# Mutating a minibinder against a YdhR family protein

The target was a YdhR family protein from Gammaproteobacteria.

Target sequence: MMELHSEWVEIMHIQVVTFSSDISRDDYEAMVLEGAPVWAAVPSLIIKHFVYNFEEHKFGGIYLWEDEESMQEYCKSDLFKSVIEHPAFSDHKSQIFEVHELGRIMQENK

Starting binder sequence: QETQLEKESKLLGALMRFRYYTRRPGSTEEEKARARSEAEEALRNAYPELDAAEVIRELAARQ

Computed backbone of the complex, before any changes:
């Protein structure tokens, strides 16, 4: 049995961005509320989870992209720059994964 | 020519820096003034109908 491969279908990508900050909970939540509509307009971004751990002072985003090109364009954008260059944030890290087509599971009964 | 998404992206960044510098106790008057000026300019670019100085003044009062 042959499986379809990415040469005919765009390979989805997961981007994990993390950074450190002493930002207060109120300031962080305001930034999430203000920023979410802007990220919602980014082409080919399927979903972004704004993620946080106040105990460890660690924050970030987990992005699911329709294709690599759209993710790469985002990484050059003023939107990404607004996060990377924010004076309250430091120690930025980015990690990229390709999403295996057969490994995607969504519960259908919820 | 800038798209609306590019304008909104720059505005978001400017507003985030404005909040940071105006709420941080160690900010110099120069840092606060620069952050305000940048936020006003970004707001004028994205929403030219609005009175940017008034909007930024109102945001500052709520912080």
């Amino acid at each position: 049995m042959m499986e379809l491969h990415s040469e005919w279908v765009e390979i989805m990508h997961i981007q994990v961005v993390t950074f450190s900050s002493d930002i207060s909970r109120d300031d962080y939540e305001a930034m999430v509320l203000e920023g979410a509509p802007v990220w919602a307009a980014v082409p080919s971004l399927i979903i972004k989870h704004f993620v946080y751990n106040f105990e460890e002072h660690k924050f970030g985003g987990i992005y699911l992209w329709e294709d690599e090109e759209s993710m790469q364009e985002y990484c050059k954008s003023d939107l990404f720059k607004s996060v990377i260059e924010h004076p309250a944030f430091s120690d930025h890290k980015s990690q990229i994964f390709e999403v295996h087509e057969l490994g995607r599971i969504m519960q259908e009964n919820k | 020519q800038e798209t609306q998404l590019e304008k909104e992206s720059k505005l978001l960044g400017a507003l985030m820096r404005f909040r940071y510098y105006t709420r941080r106790p160690g900010s110099t008057e120069e840092e606060k003034a620069r952050a305000r000026s940048e936020a006003e300019e970004a707001l004028r670019n994205a929403y030219p109908e609005l009175d940017a100085a008034e909007v930024i003044r109102e945001l500052a009062a709520r912080q």

All structures and binding changes described here were predicted by computation, and none was measured.

## R23->I

Predicted binding was much weaker with R23->I, in binder helix 1. The arginine had formed a salt bridge with target D27, which isoleucine could not replace. The variant had no reliable modelled placement, however, so whether that loss caused the drop was unclear. The starting design remained the baseline.

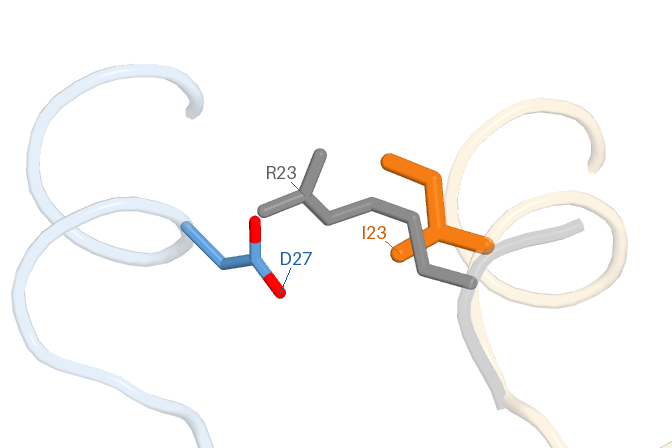
R23->I beside target D27, with the old side chain gray, the new one orange and target residues blue. Here and below, any dashes link polar atoms that lie close in one sampled model; the text counts only contacts that most of the models share.

## Y21->L

The helix 1 mutation Y21->L sharply reduced predicted binding and was discarded. The tyrosine had rested against target P87, whereas the leucine variant could not be positioned with confidence. Aromatic rings stack well on proline, so the flat face may have mattered.

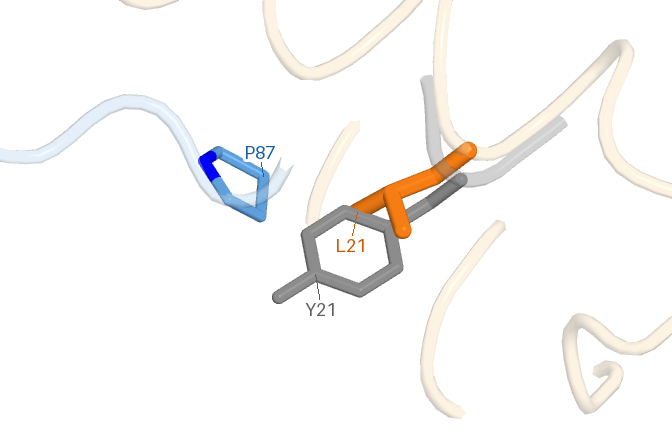
Y21->L near target P87.

## L12->F

Predicted binding improved with L12->F, in helix 1. Leucine had contacted target E34, G35, V38 and W39. Phenylalanine gave up V38 but also reached target M31 and L79, while binder R17 eased away from target P87. The larger ring probably filled this mostly nonpolar pocket more completely. This variant became the baseline.

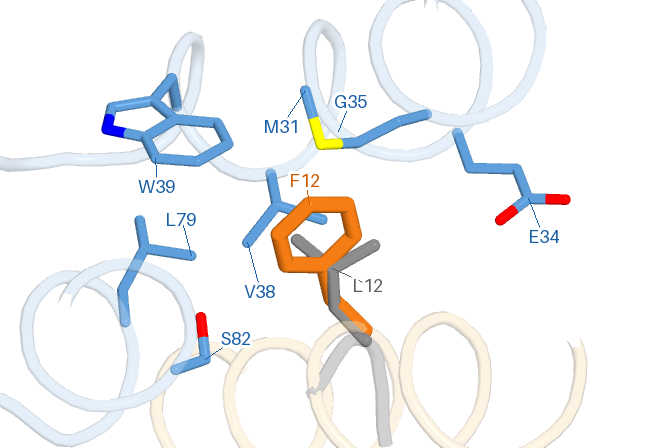
L12->F among target M31, E34, G35, V38, W39, L79 and S82.

## K10->R, R19->T and Y21->F

Together, K10->R, R19->T and Y21->F made predicted binding far weaker. Binder R10 kept the salt bridge to target D78 without the lysine's packing, and binder F21 still lay against target P87. Binder R19 had reached target D27 and E34, but the short threonine made no lasting contact. That loss was a plausible cause, though not an isolated one. The baseline stood.

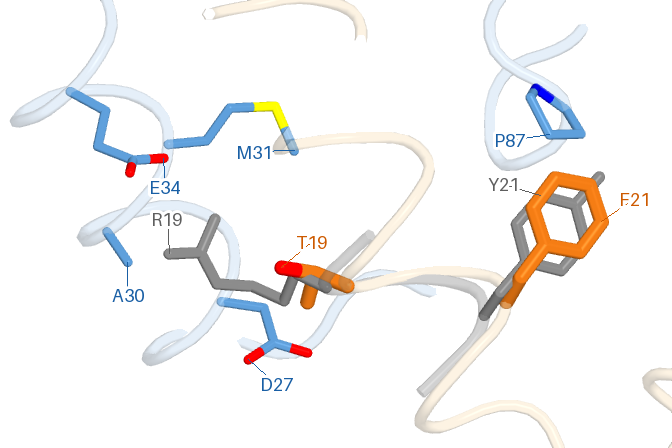
R19->T and Y21->F with target D27, A30, M31, E34 and P87.

## E8->D, S9->T and F12->I

Combining E8->D, S9->T and F12->I greatly reduced predicted binding, and none was kept. In the baseline, binder E8 met target V38, binder S9 sat against target D78 and L79, and binder F12 filled the pocket. No dependable complex emerged for the variant. Threonine and isoleucine both branch near the backbone and may have fitted this helix face poorly.

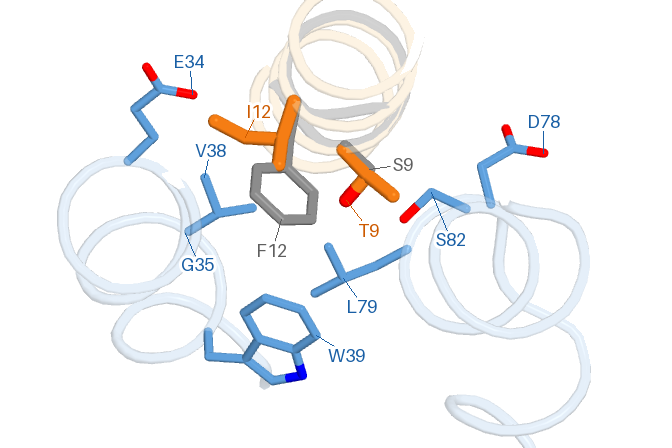
F12->I and S9->T, overlaid on the baseline pose, near target V38, W39, D78 and L79.

## E8->D, R23->T and L50->D

The variant carrying E8->D, R23->T and L50->D had stronger predicted binding. Binder D8 still contacted target V38, and D50, in a binder loop, made no steady target contact, like the leucine before it. Binder T23 only grazed target D27, while binder R19 switched its salt bridge from target E34 to D27.

That switch may have compensated for removing R23, whose salt bridge was evidently dispensable here. The contacts did not reveal which mutation brought the gain. All three entered the baseline.

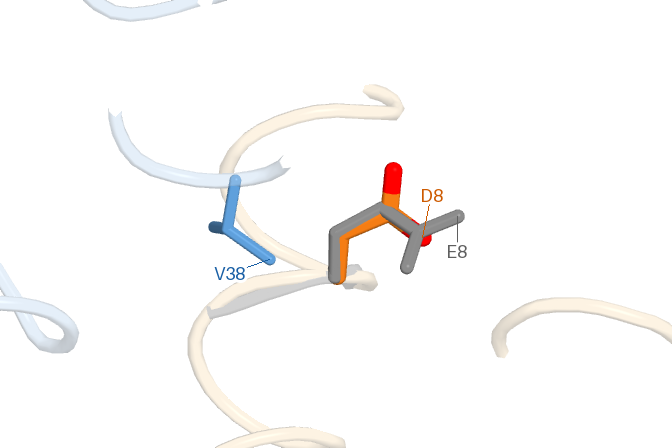
E8->D beside target V38.

## F12->L, G13->K and T23->R

Predicted binding was reduced by F12->L, G13->K and T23->R. Binder G13 had only brushed target S82, whereas lysine lay against it and paired with target E85. Binder R23 regained target D27, binder R19 returned to target E34, and binder K10 lost its salt bridge to target D78. Leucine in the pocket no longer reached target M31 or L79. The losses apparently outweighed the new charge pairs, and the baseline was retained.

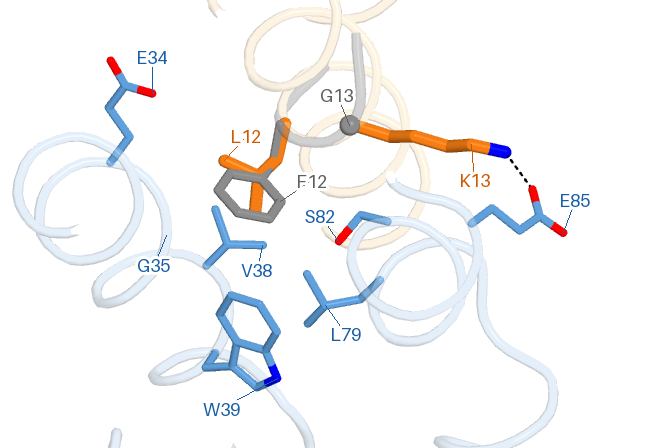
F12->L and G13->K with target residues including W39, L79, S82 and E85.

## D8->E, F12->L and G13->A

With D8->E, F12->L and G13->A, predicted binding was much weaker. Binder E8 kept target V38 and binder A13 pressed against target S82, while binder L5 lost target V42. Leucine again traded target M31 and L79 for V38. An underfilled pocket and crowding at binder position 13 could both have contributed. The variant was dropped.

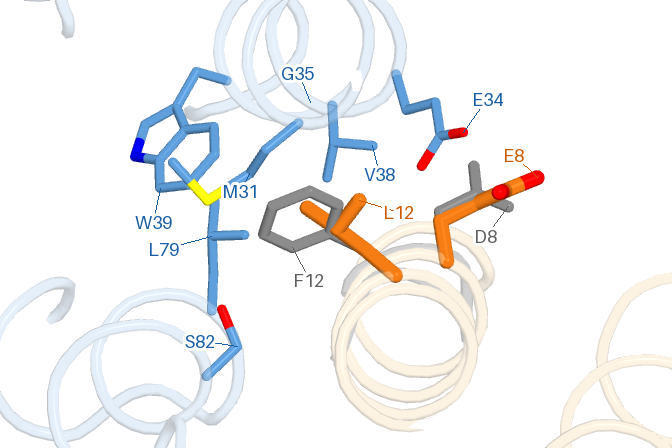
F12->L and D8->E near target M31, V38, W39 and L79.

## D8->Q, F12->H and Y21->N

A large reduction in predicted binding followed D8->Q, F12->H and Y21->N, leaving the baseline in place. The old side chains had contacted target V38, the W39 pocket and P87, respectively, and the variant's binding geometry was uncertain. Histidine and asparagine, both more polar than the rings they replaced, probably suited these surfaces poorly, although their effects were not separated.

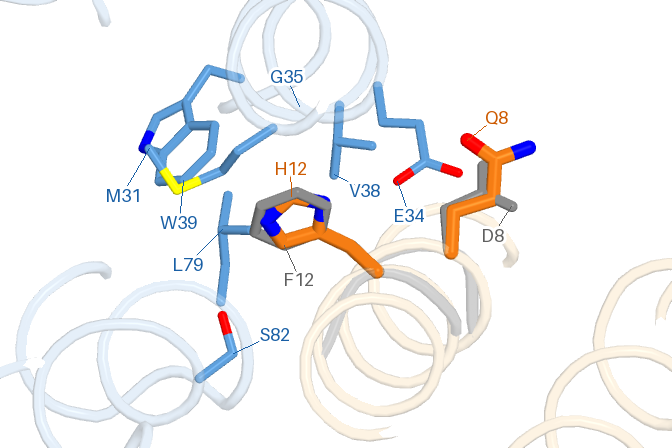
F12->H and D8->Q, overlaid on the baseline pose, near target M31, V38, W39 and L79.

## L59->K

In binder helix 3, L59->K improved predicted binding. Leucine had made no persistent target contact, but lysine formed a salt bridge with target E34. It likely supplied the positive partner that E34 had lacked since binder R19 shifted to target D27. The mutation was carried into the baseline.

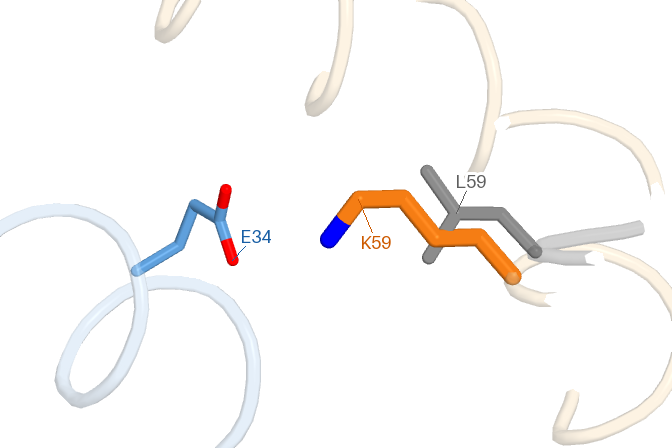
L59->K beside target E34.

## F12->I, Y20->W and K59->N

Predicted binding was far weaker after F12->I, Y20->W and K59->N. These removed the binder's pocket ring, enlarged the ring lying on target H86, P87 and A88, and took away the charge facing target E34. Any of these could have hurt, and there was no trustworthy model of the complex to distinguish them. None was adopted.

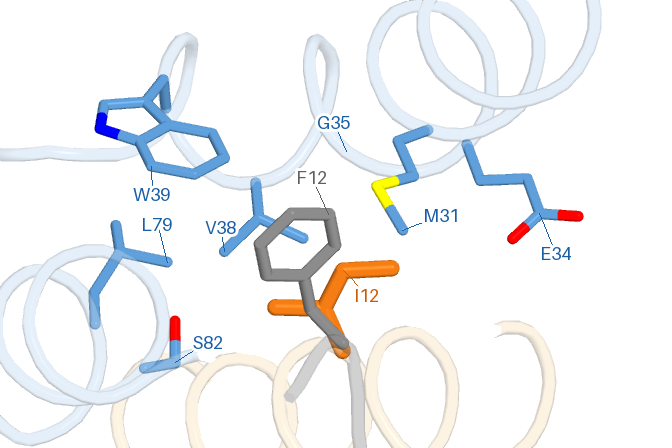
F12->I among target M31, E34, G35, V38, W39, L79 and S82.

## G13->E

On its own, G13->E strongly reduced predicted binding and was rejected. The binder's glycine had sat just within reach of target S82, and the variant could not be placed reliably. Glutamate may have crowded this close approach while bringing a negative charge near target E85.

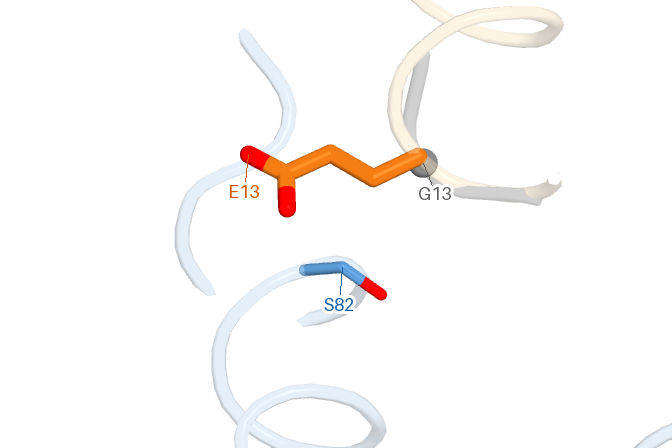
G13->E near target S82.

## G13->Y

The G13->Y variant showed weaker predicted binding. Tyrosine made fuller contact with target S82 than glycine had, and binder M16 gained packing against target H86, so the contacts did not explain the decline. Accommodating a side chain here may have carried a steric cost. The baseline kept glycine.

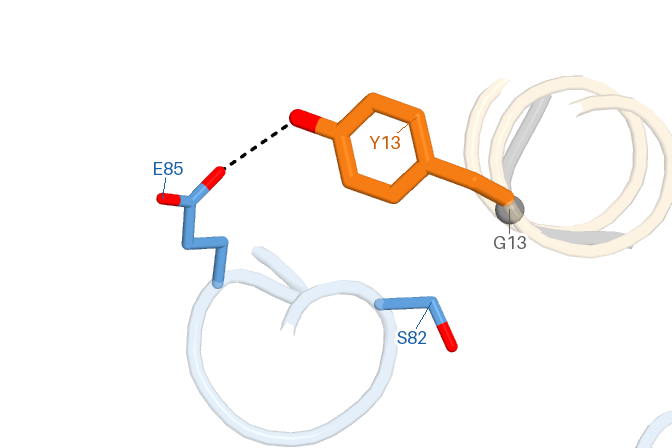
G13->Y with target S82 and E85.

## M16->W, R17->H and R19->S

The helix 1 mutations M16->W, R17->H and R19->S left predicted binding greatly reduced. Like methionine, binder W16 contacted target M31 and hydrogen-bonded to target H86, but it exchanged target E34 for V83 and F89. Binder H17 settled against target H86 and P87, which arginine had only skimmed. Binder S19 lost the arginine's contact with target A30 and its salt bridge to target D27.

As with R19->T, losing that arginine was a plausible but unproven cause. The baseline did not change.

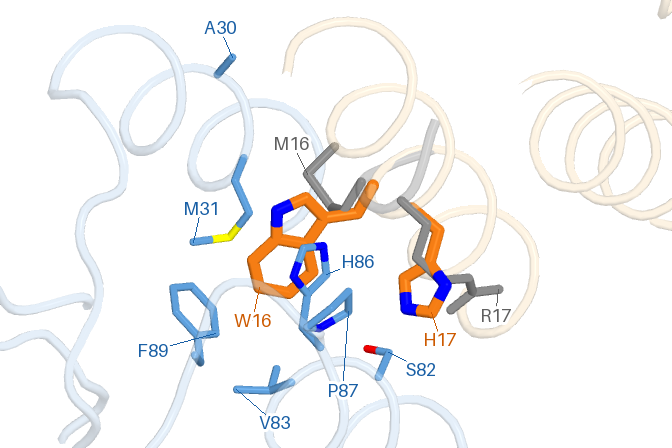
M16->W and R17->H near target M31, V83, H86, P87 and F89.

## Y20->N

Predicted binding became much weaker with Y20->N, which was set aside. The tyrosine, on binder helix 1, had covered target loop residues H86, P87 and A88. The variant gave no convincing bound arrangement, suggesting that a small polar amide could not stand in for the broad ring.

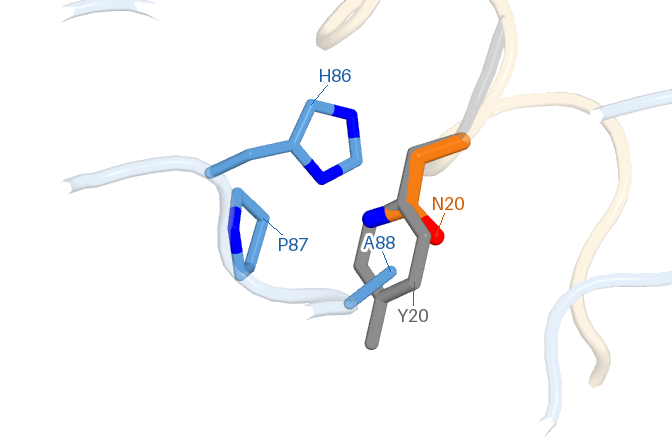
Y20->N, overlaid on the baseline pose, with target H86, P87 and A88.

## L15->N

The helix 1 mutation L15->N reduced predicted binding. Both side chains made only marginal contact with target E34, but binder K59 lost its salt bridge to that residue, and binder E2 came close to the like-charged target D78. The effect was probably indirect, with leucine perhaps helping to hold the binder's helices in position. Leucine was retained.

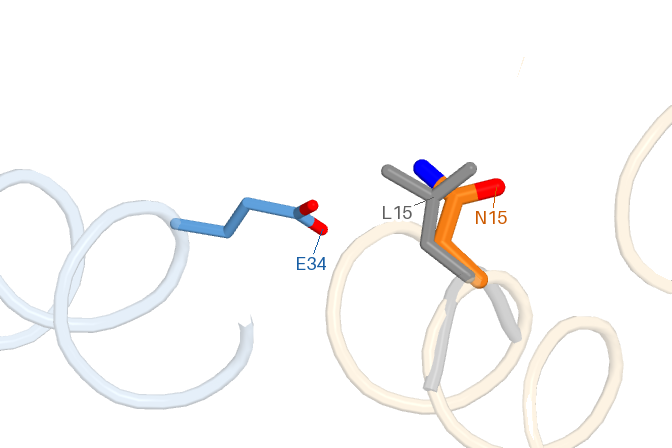
L15->N near target E34.

## E8->D, L12->F, R23->T, L50->D and L59->K combined

The best design carried these five mutations. Its predicted binding was much stronger than that of the starting design, and its interface was modelled with confidence.

Final binder sequence: QETQLEKDSKLFGALMRFRYYTTRPGSTEEEKARARSEAEEALRNAYPEDDAAEVIREKAARQ

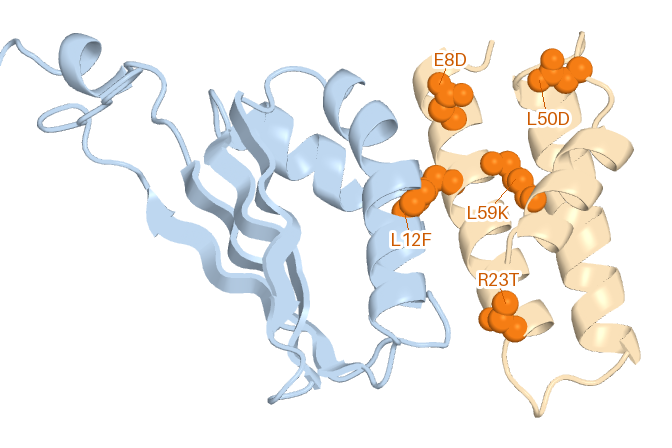
The whole final complex, with the target pale blue, the binder pale orange and side chains that differ from the start as orange spheres.

## What the predictions favored

Binder helix 1 carried most of the interface. The predictions favored phenylalanine at position 12, in the pocket lined by target M31, W39 and L79, and tyrosines at binder positions 20 and 21 against the target's P87 loop. Binder L5, D8, S9 and M16 added packing, with M16 also making a backbone hydrogen bond to target H86.

Around this core, the favored design paired long, positive side chains with acids: binder K10 with target D78, binder R19 with target D27, and binder K59 with target E34. Only the benefit of K59 was tested alone.

The predictions argued against aliphatic or polar replacements for binder F12, removing either tyrosine ring, adding a side chain at G13, and placing asparagine at 15 or isoleucine at 23. Variants that shortened binder R19 also fared poorly, though always alongside other mutations. Added contacts alone did not ensure stronger predicted binding.